# Side-chain replacements in a minibinder for a Rieske protein

The starting design is a 66-residue helical minibinder that sits mainly against loops of its target, a Rieske (2Fe-2S) protein from unclassified Bacteroidota.

Target sequence: MERRQFIKSACVACAGMAITLPLLNGCSTPSQLIQASLNGDELQVPLTAFADKNYVIVRSKQLEFDVFVKKETDGTYKALLMRCTHRNNPVQRTSAGFVCHEHGSRFNEQGKVLTEPAVKNLTELPTTINQSHINIKYRLP

Starting binder sequence: GLLDRLERAVRRYEYAKLIARRAVERLRRAGELNPEGIERAIRYIVEMYDYPEEFVRFVMAEVLAQ

Computed backbone of the complex, before any changes:
């Protein structure tokens, strides 16, 4: 196989990836992740983040765990700390809720525990809303 | 993967420093920034966050040196 053939094969794979990229955008959603800075003990999320999304995942380099934030139908927001309640490990978002890959604990979309070894629901963080932002109180000791 | 583990480790370290700095500030304001107060803060952080004790001691030492 010539080097030129490998390059063309890689380009075909990239084109195949490009053809499937619209599908992957729907499945692999970096656009759901929002970087935020911690101001005191609060994270701020612009309301515009929900213009075309039902939920976001808020990340800060100062914080160990992400925060899942979902817009509810009543205009309020639910914020869940993405920390497993069994051990100090992250949970990952799934189509059905959340999973901790360390020991297999699972949680539903509301953060309610479904599968041991976790026995407590995900921590819900207080939220407030002003004209332009959602403020999420990140609990610090 | 490996990159994810490194990112989590960095985020844990940055968060632990934030927690330790806050604990030191609380001790300072209360006039308890002394060996006994520092030990209590270390114990609390280990238990609250399920961190290895040596990690918390390392982070606390770094924060106190600032």
């Amino acid at each position: 196989m010539e080097r030129r053939q490998f390059i063309k094969s890689a380009c075909v794979a990239c084109a195949g990836m490009a053809i499937t990229l619209p599908l992957l955008n729907g499945c692999s959603t970096p656009s759901q992740l929002i970087q935020a800075s911690l101001n005191g003990d609060e994270l701020q999320v612009p309301l515009t983040a929900f213009a075309d999304k039902n939920y976001v995942i808020v990340r800060s380099k100062q914080l160990e765990f992400d925060v899942f934030v979902k817009k509810e139908t009543d205009g309020t927001y639910k914020a869940l700390l993405m920390r497993c309640t069994h051990r100090n490990n992250p949970v990952q978002r799934t189509s059905a809720g959340f999973v901790c890959h360390e020991h297999g604990s699972r949680f539903n979309e509301q953060g309610k525990v479904l599968t041991e070894p976790a026995v407590k629901n995900l921590t819900e963080l207080p939220t407030t809303i002003n004209q332009s932002h959602i403020n999420i109180k990140y609990r610090l000791p | 993967g490996l990159l994810d583990r490194l990112e989590r480790a960095v985020r844990r370290y940055e968060y632990a420093k934030l927690i330790a700095r806050r604990a030191v500030e609380r001790l300072r304001r209360a006039g308890e920034l002394n060996p006994e107060g520092i030990e209590r803060a270390i114990r609390y952080i280990v238990e609250m966050y399920d961190y290895p004790e040596e990690f918390v001691r390392f982070v606390m030492a770094e924060v106190l040196a600032q």

The binder's first helix lies along the target's R59 to D66 stretch and reaches Y138 and L140. Its second helix and the following loop meet the target's R83, R87, N88 and P141. Nothing here is measured: all structures and effects on binding are model predictions. Each round makes one replacement in the binder and compares the result with the running best, initially the starting design.

## Round 1: Y15H

The binder's Y15, in the first helix, packs against target L63, E64, Y138 and L140. Is Y15H worth making?

Prediction: Probably not; binding is expected to fall sharply. The model cannot place the variant confidently. Histidine keeps a ring but is smaller and more polar, so it likely covers this largely hydrophobic patch poorly. Y15 stays.

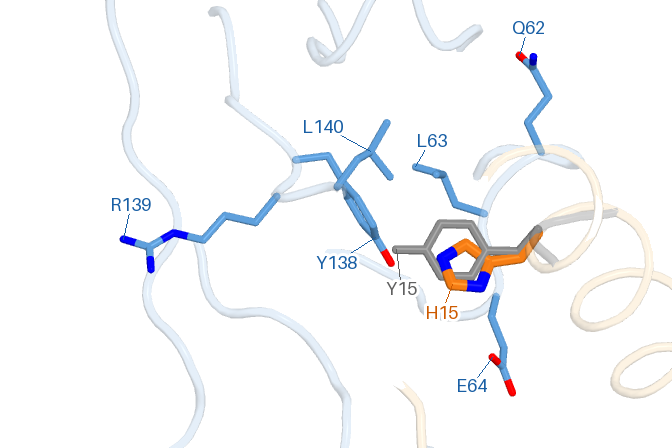
Y15H overlaid on the earlier pose near target L63, E64, Y138 and L140, with the old side chain gray, the new one orange and target residues blue. In every panel, a dashed line is a polar contact in that particular model; the text goes by what most predictions agree on, which may be fewer bonds.

## Round 2: R11Q

The binder's R11 forms a salt bridge with target D66, hydrogen-bonds to the L63 backbone and packs against L63, E64 and the like-charged R59. What does R11Q do to binding?

Prediction: Decline, and a large one. No reliable pose emerges. Glutamine is shorter and neutral, and losing the bridge to D66 probably outweighs any relief from repulsion by R59. R11 stays.

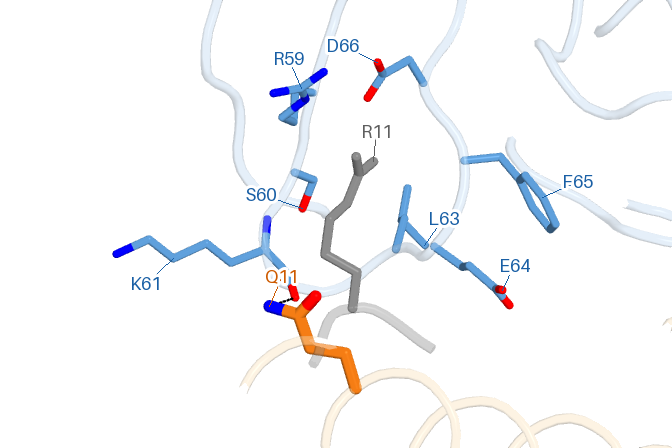
R11Q beside target R59, L63, E64 and D66.

## Round 3: D50N

The binder's D50, in the loop after the second helix, forms a salt bridge with target R87. Does D50N leave binding better or worse than in the running best?

Prediction: Worse. Asparagine hydrogen-bonds to the R87 backbone, but the salt bridge is gone. The two side chains are similar in size, which suggests that the negative charge matters. D50 stays.

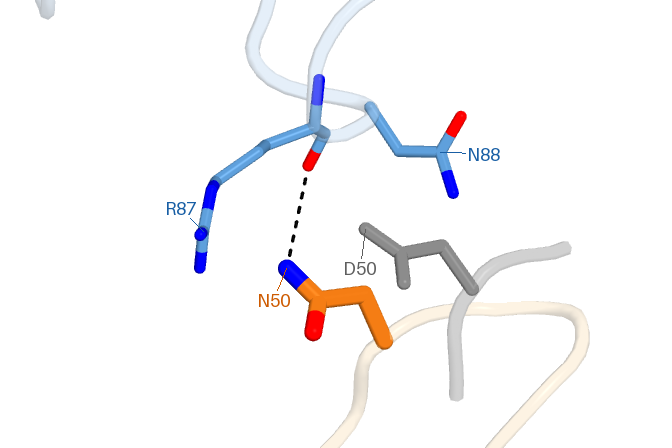
D50N beside target R87 and N88.

## Round 4: Y15K

The binder's Y15 rests its ring on target L63, E64, Y138 and L140. With Y15K, does the binder become less sticky toward the target?

Prediction: Yes, far less sticky. The variant has no dependable pose. Lysine could in principle pair with E64, but like histidine it probably cannot replace tyrosine's broad packing surface. The tyrosine is kept.

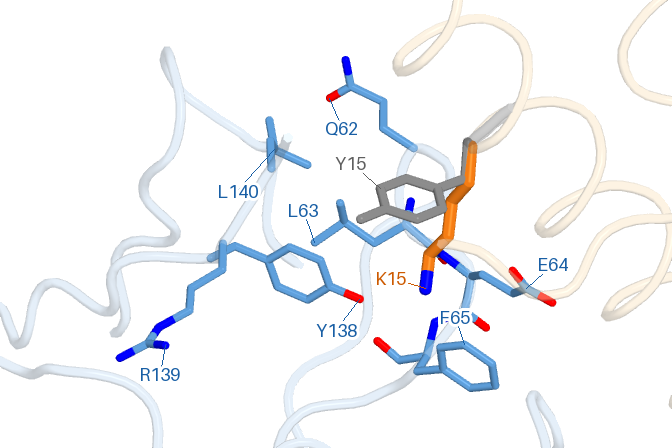
Y15K overlaid on the earlier pose near target L63, E64, Y138 and L140.

## Round 5: R8L

The binder's R8, in the first helix, packs against target P90. Does R8L make this a weaker binder?

Prediction: No, a stronger one. Leucine also packs against P90, and a nonpolar side chain plausibly suits the proline ring better than a charged one.

Other contacts change and may contribute. The binder's R5 gains a salt bridge with target E102, its D50 hydrogen-bonds to the target's N88 backbone, and its Y49 moves from target P141 to L140. Binder R22 loses target L140, and binder M48 loses its backbone bond to target R83. R8L joins the running best.

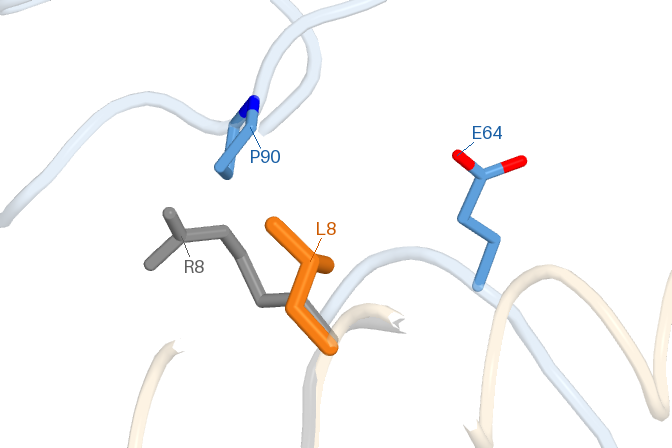
R8L near target E64 and P90, with the old binder overlaid on the new pose.

## Round 6: R12H

The binder's R12 packs against target E64, forms a salt bridge with it and hydrogen-bonds to the N88 backbone. If R12H is made, does binding suffer?

Prediction: Yes, severely. No confident placement is found. Histidine is shorter and mostly uncharged, so it probably cannot link the two target loops as arginine does. R12 stays.

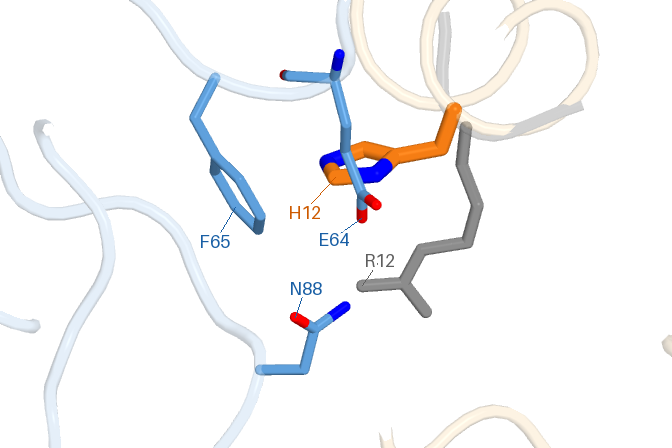
R12H overlaid on the earlier pose near target E64, F65 and N88.

## Round 7: Y49M

The binder's Y49, in the second helix, packs against target L140 and uses its own backbone to hydrogen-bond to target N88. Is Y49M worth making?

Prediction: Probably, yes; a gain in binding is expected. Methionine keeps the backbone bond and gives up L140, and the pose shifts. Binder I19 now packs against target P141, while binder R22 packs against L140 and hydrogen-bonds to its backbone. Binder R5 loses its bridge to target E102, and binder D50 loses its contacts with target N88.

The slimmer, flexible side chain may let the first helix settle against the target's C-terminal end. Y49M is carried forward alongside R8L.

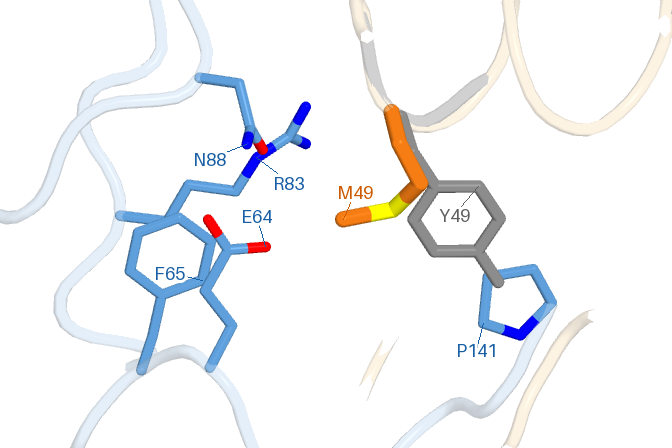
Y49M near target R83, N88 and P141, with the old binder overlaid on the new pose.

## Round 8: F55K

The binder's F55, in the third helix, has no lasting contact with the target. What does F55K do to binding?

Prediction: Decline, a steep one. The model finds no trustworthy pose, which interface contacts do not explain. Phenylalanine may help hold the binder's helices together, a job that charged lysine would do poorly. F55 stays.

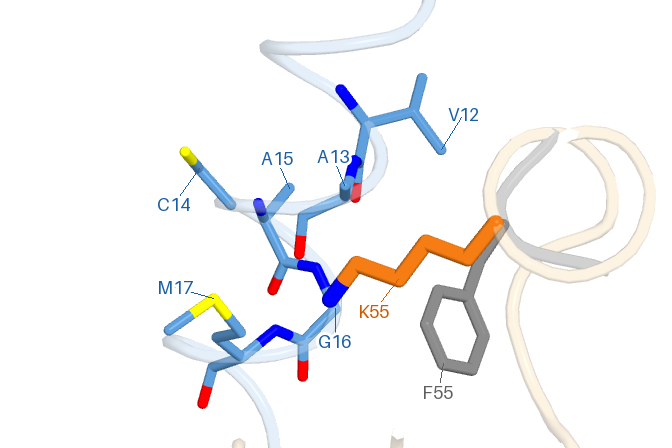
F55K overlaid on the earlier pose near target V12 to M17.

## Round 9: L8Y

In the running best's shifted pose, the binder's L8 no longer touches the target consistently. Does L8Y leave binding better or worse?

Prediction: Worse. Tyrosine reaches target P90, but the pose moves and binder D50 stops packing against target R87. The bulky ring may gain its contact at the expense of the fit elsewhere. L8 stays.

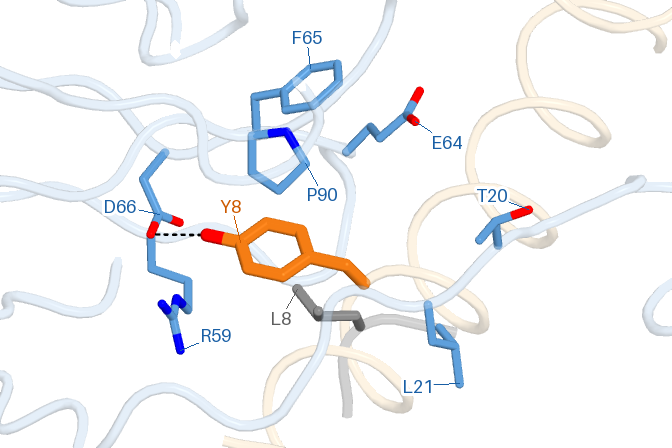
L8Y near target E64, F65 and P90.

## Round 10: R5Q

The binder's R5, early in the first helix, now has no steady target partner. With R5Q, does the binder become less sticky?

Prediction: No, about equally sticky. Glutamine finds no partner either, so the charge here appears dispensable in this pose. The replacement is not carried forward.

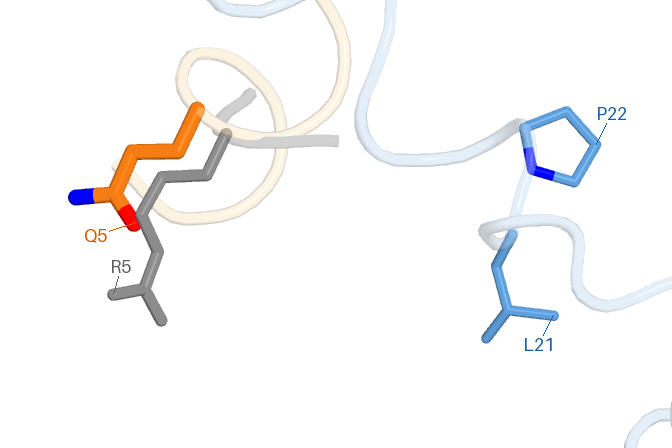
R5Q near target L21 and P22.

## Round 11: L8F

The binder's L8 makes no regular contact with the target. Does L8F make this a weaker binder?

Prediction: Yes, weaker. Phenylalanine packs against target E64, F65 and P90, but the pose shifts. Binder R11 loses a hydrogen bond to the target's E64 backbone, binder M48 its backbone bond to target R83, and binder D50 its packing on target R87. Since this ring lacks tyrosine's hydroxyl, bulk is the likelier problem. L8 stays.

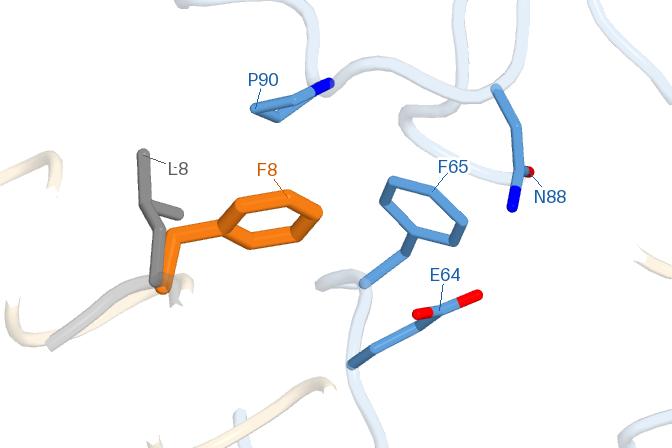
L8F near target E64, F65 and P90, with the old binder overlaid on the new pose.

## Round 12: R12N

The binder's R12 links target E64, through packing and a salt bridge, with the N88 backbone. If R12N is made, does binding suffer?

Prediction: Yes, heavily. The variant cannot be placed with confidence. Asparagine can form hydrogen bonds but, like histidine, lacks arginine's reach and dependable positive charge, which this position seems to need. R12 is kept.

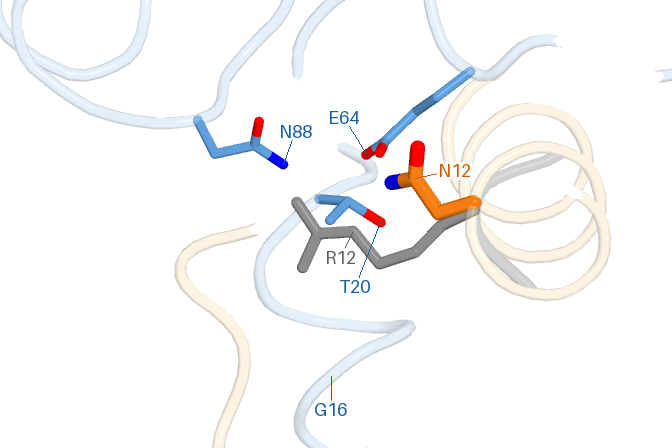
R12N overlaid on the earlier pose near target E64 and N88.

## Round 13: D4E

The binder's D4, near the start of the first helix, has no persistent target contact. Is D4E worth making?

Prediction: Not for binding; little change is expected. Glutamate keeps the charge and adds a carbon, yet still makes no steady contact, which probably accounts for the result. D4 stays.

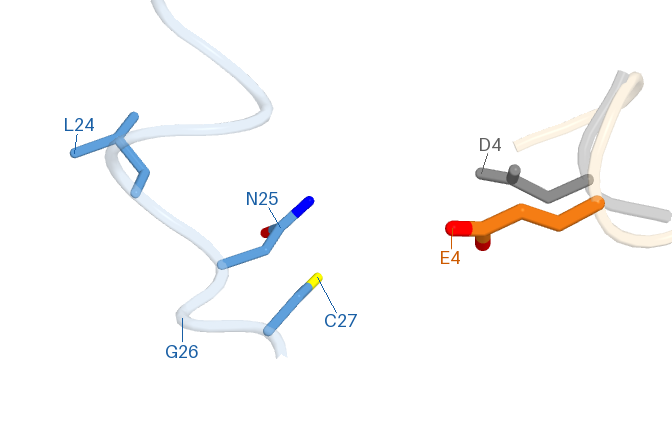
D4E near target L24 to C27.

## Round 14: L6I

The binder's L6, also in the first helix, does not engage the target steadily. What effect does L6I have on binding?

Prediction: None, or nearly so. Isoleucine does not engage the target either, and its similar size and hydrophobicity likely leave the binder undisturbed. L6 stays.

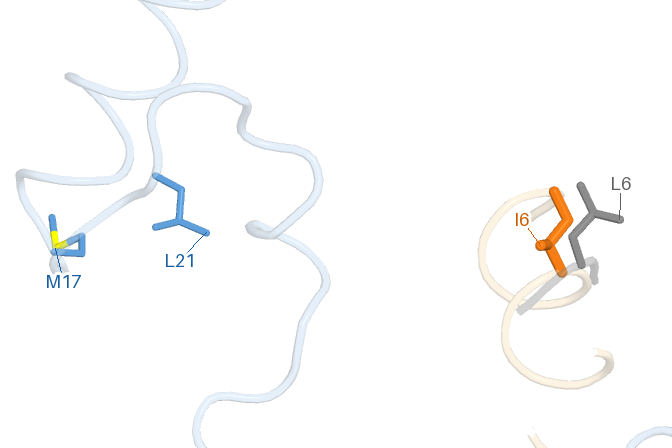
L6I near target M17 and L21.

## Round 15: A9M

The binder's A9 is a small first-helix residue without a steady target contact. Does A9M leave binding better or worse than in the running best?

Prediction: Neither; binding looks about equal. Methionine reaches the target's M17, but this contact outside the main site seems to add little. A9 stays.

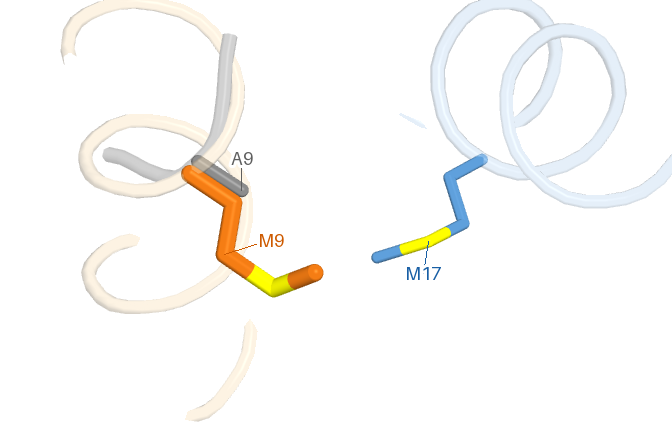
A9M near target M17, with the old binder overlaid on the new pose.

## Round 16: L8W

The binder's L8 still lacks a consistent target partner. With L8W, does the binder become less sticky?

Prediction: Yes, less sticky. Tryptophan packs against target P90, while binder D50 loses its packing on target R87. Tyrosine and phenylalanine bring the same loss, suggesting that a large ring here disturbs the fit at the binder's loop. Leucine is kept.

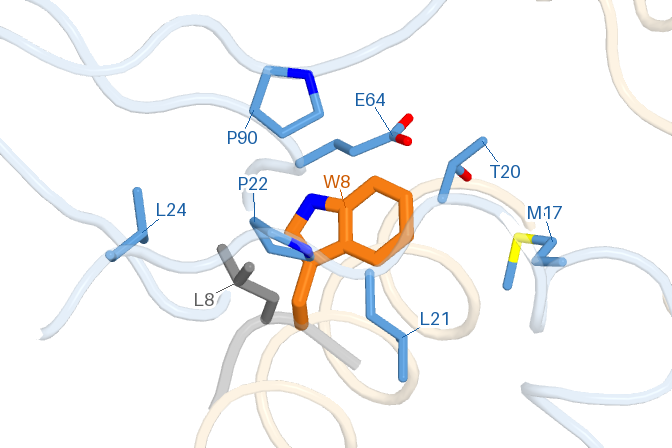
L8W near target L21, E64 and P90.

## Round 17: M48L

The binder's M48, in the second helix, hydrogen-bonds through its backbone to target R83. Does M48L make this a weaker binder?

Prediction: No, binding is essentially unchanged. Leucine keeps that bond and adds packing against target P141. The backbone contact probably matters more than which of these nonpolar side chains is present. M48 stays.

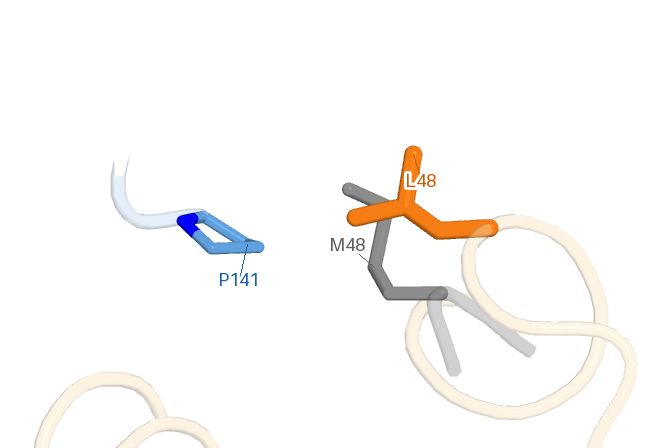
M48L beside target P141.

## Round 18: D50I

The binder's D50 packs against target R87 and forms a salt bridge with it. If D50I is made, does binding suffer?

Prediction: Yes, greatly. No reliable pose is found. Isoleucine removes the charge, as asparagine does, and also offers no side-chain hydrogen bonding, which may explain the larger predicted fall. D50 stays.

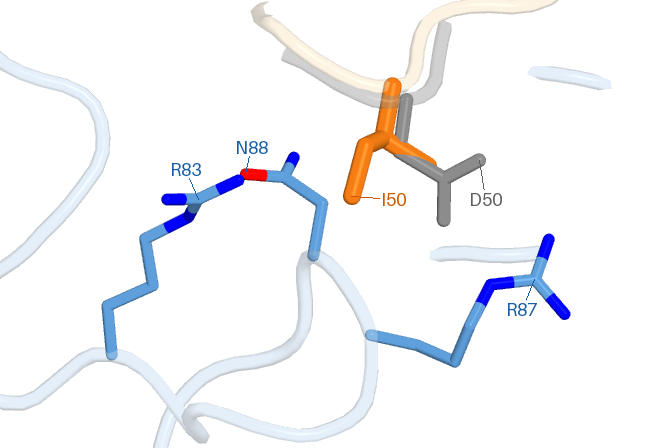
D50I overlaid on the earlier pose near target R83, R87 and N88.

## The overall best design

The best design is R8L/Y49M. It is predicted to bind far better than the starting design, with a confidently modelled interface.

Final binder sequence: GLLDRLELAVRRYEYAKLIARRAVERLRRAGELNPEGIERAIRYIVEMMDYPEEFVRFVMAEVLAQ

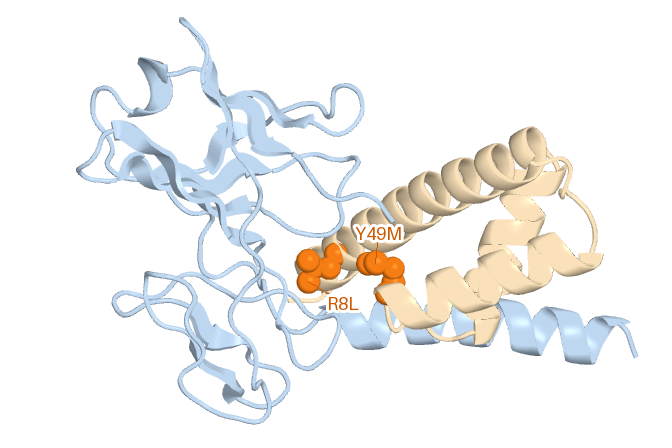
The whole final complex, with the target pale blue, the binder pale orange and the side chains that differ from the start as orange spheres.

## What does this target want from a binder?

The predictions favor charge pairing at three binder positions: arginine at 11 for target D66, arginine at 12 for target E64, and aspartate at 50 for target R87. They also favor tyrosine at 15, spread across target L63, E64, Y138 and L140.

Around this core, the binder's E7 pairs with target R59, its Y51 hydrogen-bonds to target E64, and its backbone at 48 and 49 bonds to target R83 and N88. Binder I19, R22, R26 and Y44 meet the target's L140 and P141 end. These contacts are modelled, though most are not probed by a replacement.

The predictions prefer leucine at binder position 8 and methionine at 49, while the replacements tried at 4, 5, 6, 9 and 48 make little difference. They argue against neutralizing the three key charges, replacing Y15 with histidine or lysine, putting an aromatic ring at 8, or putting lysine in place of F55, even though that residue has no steady contact with the target.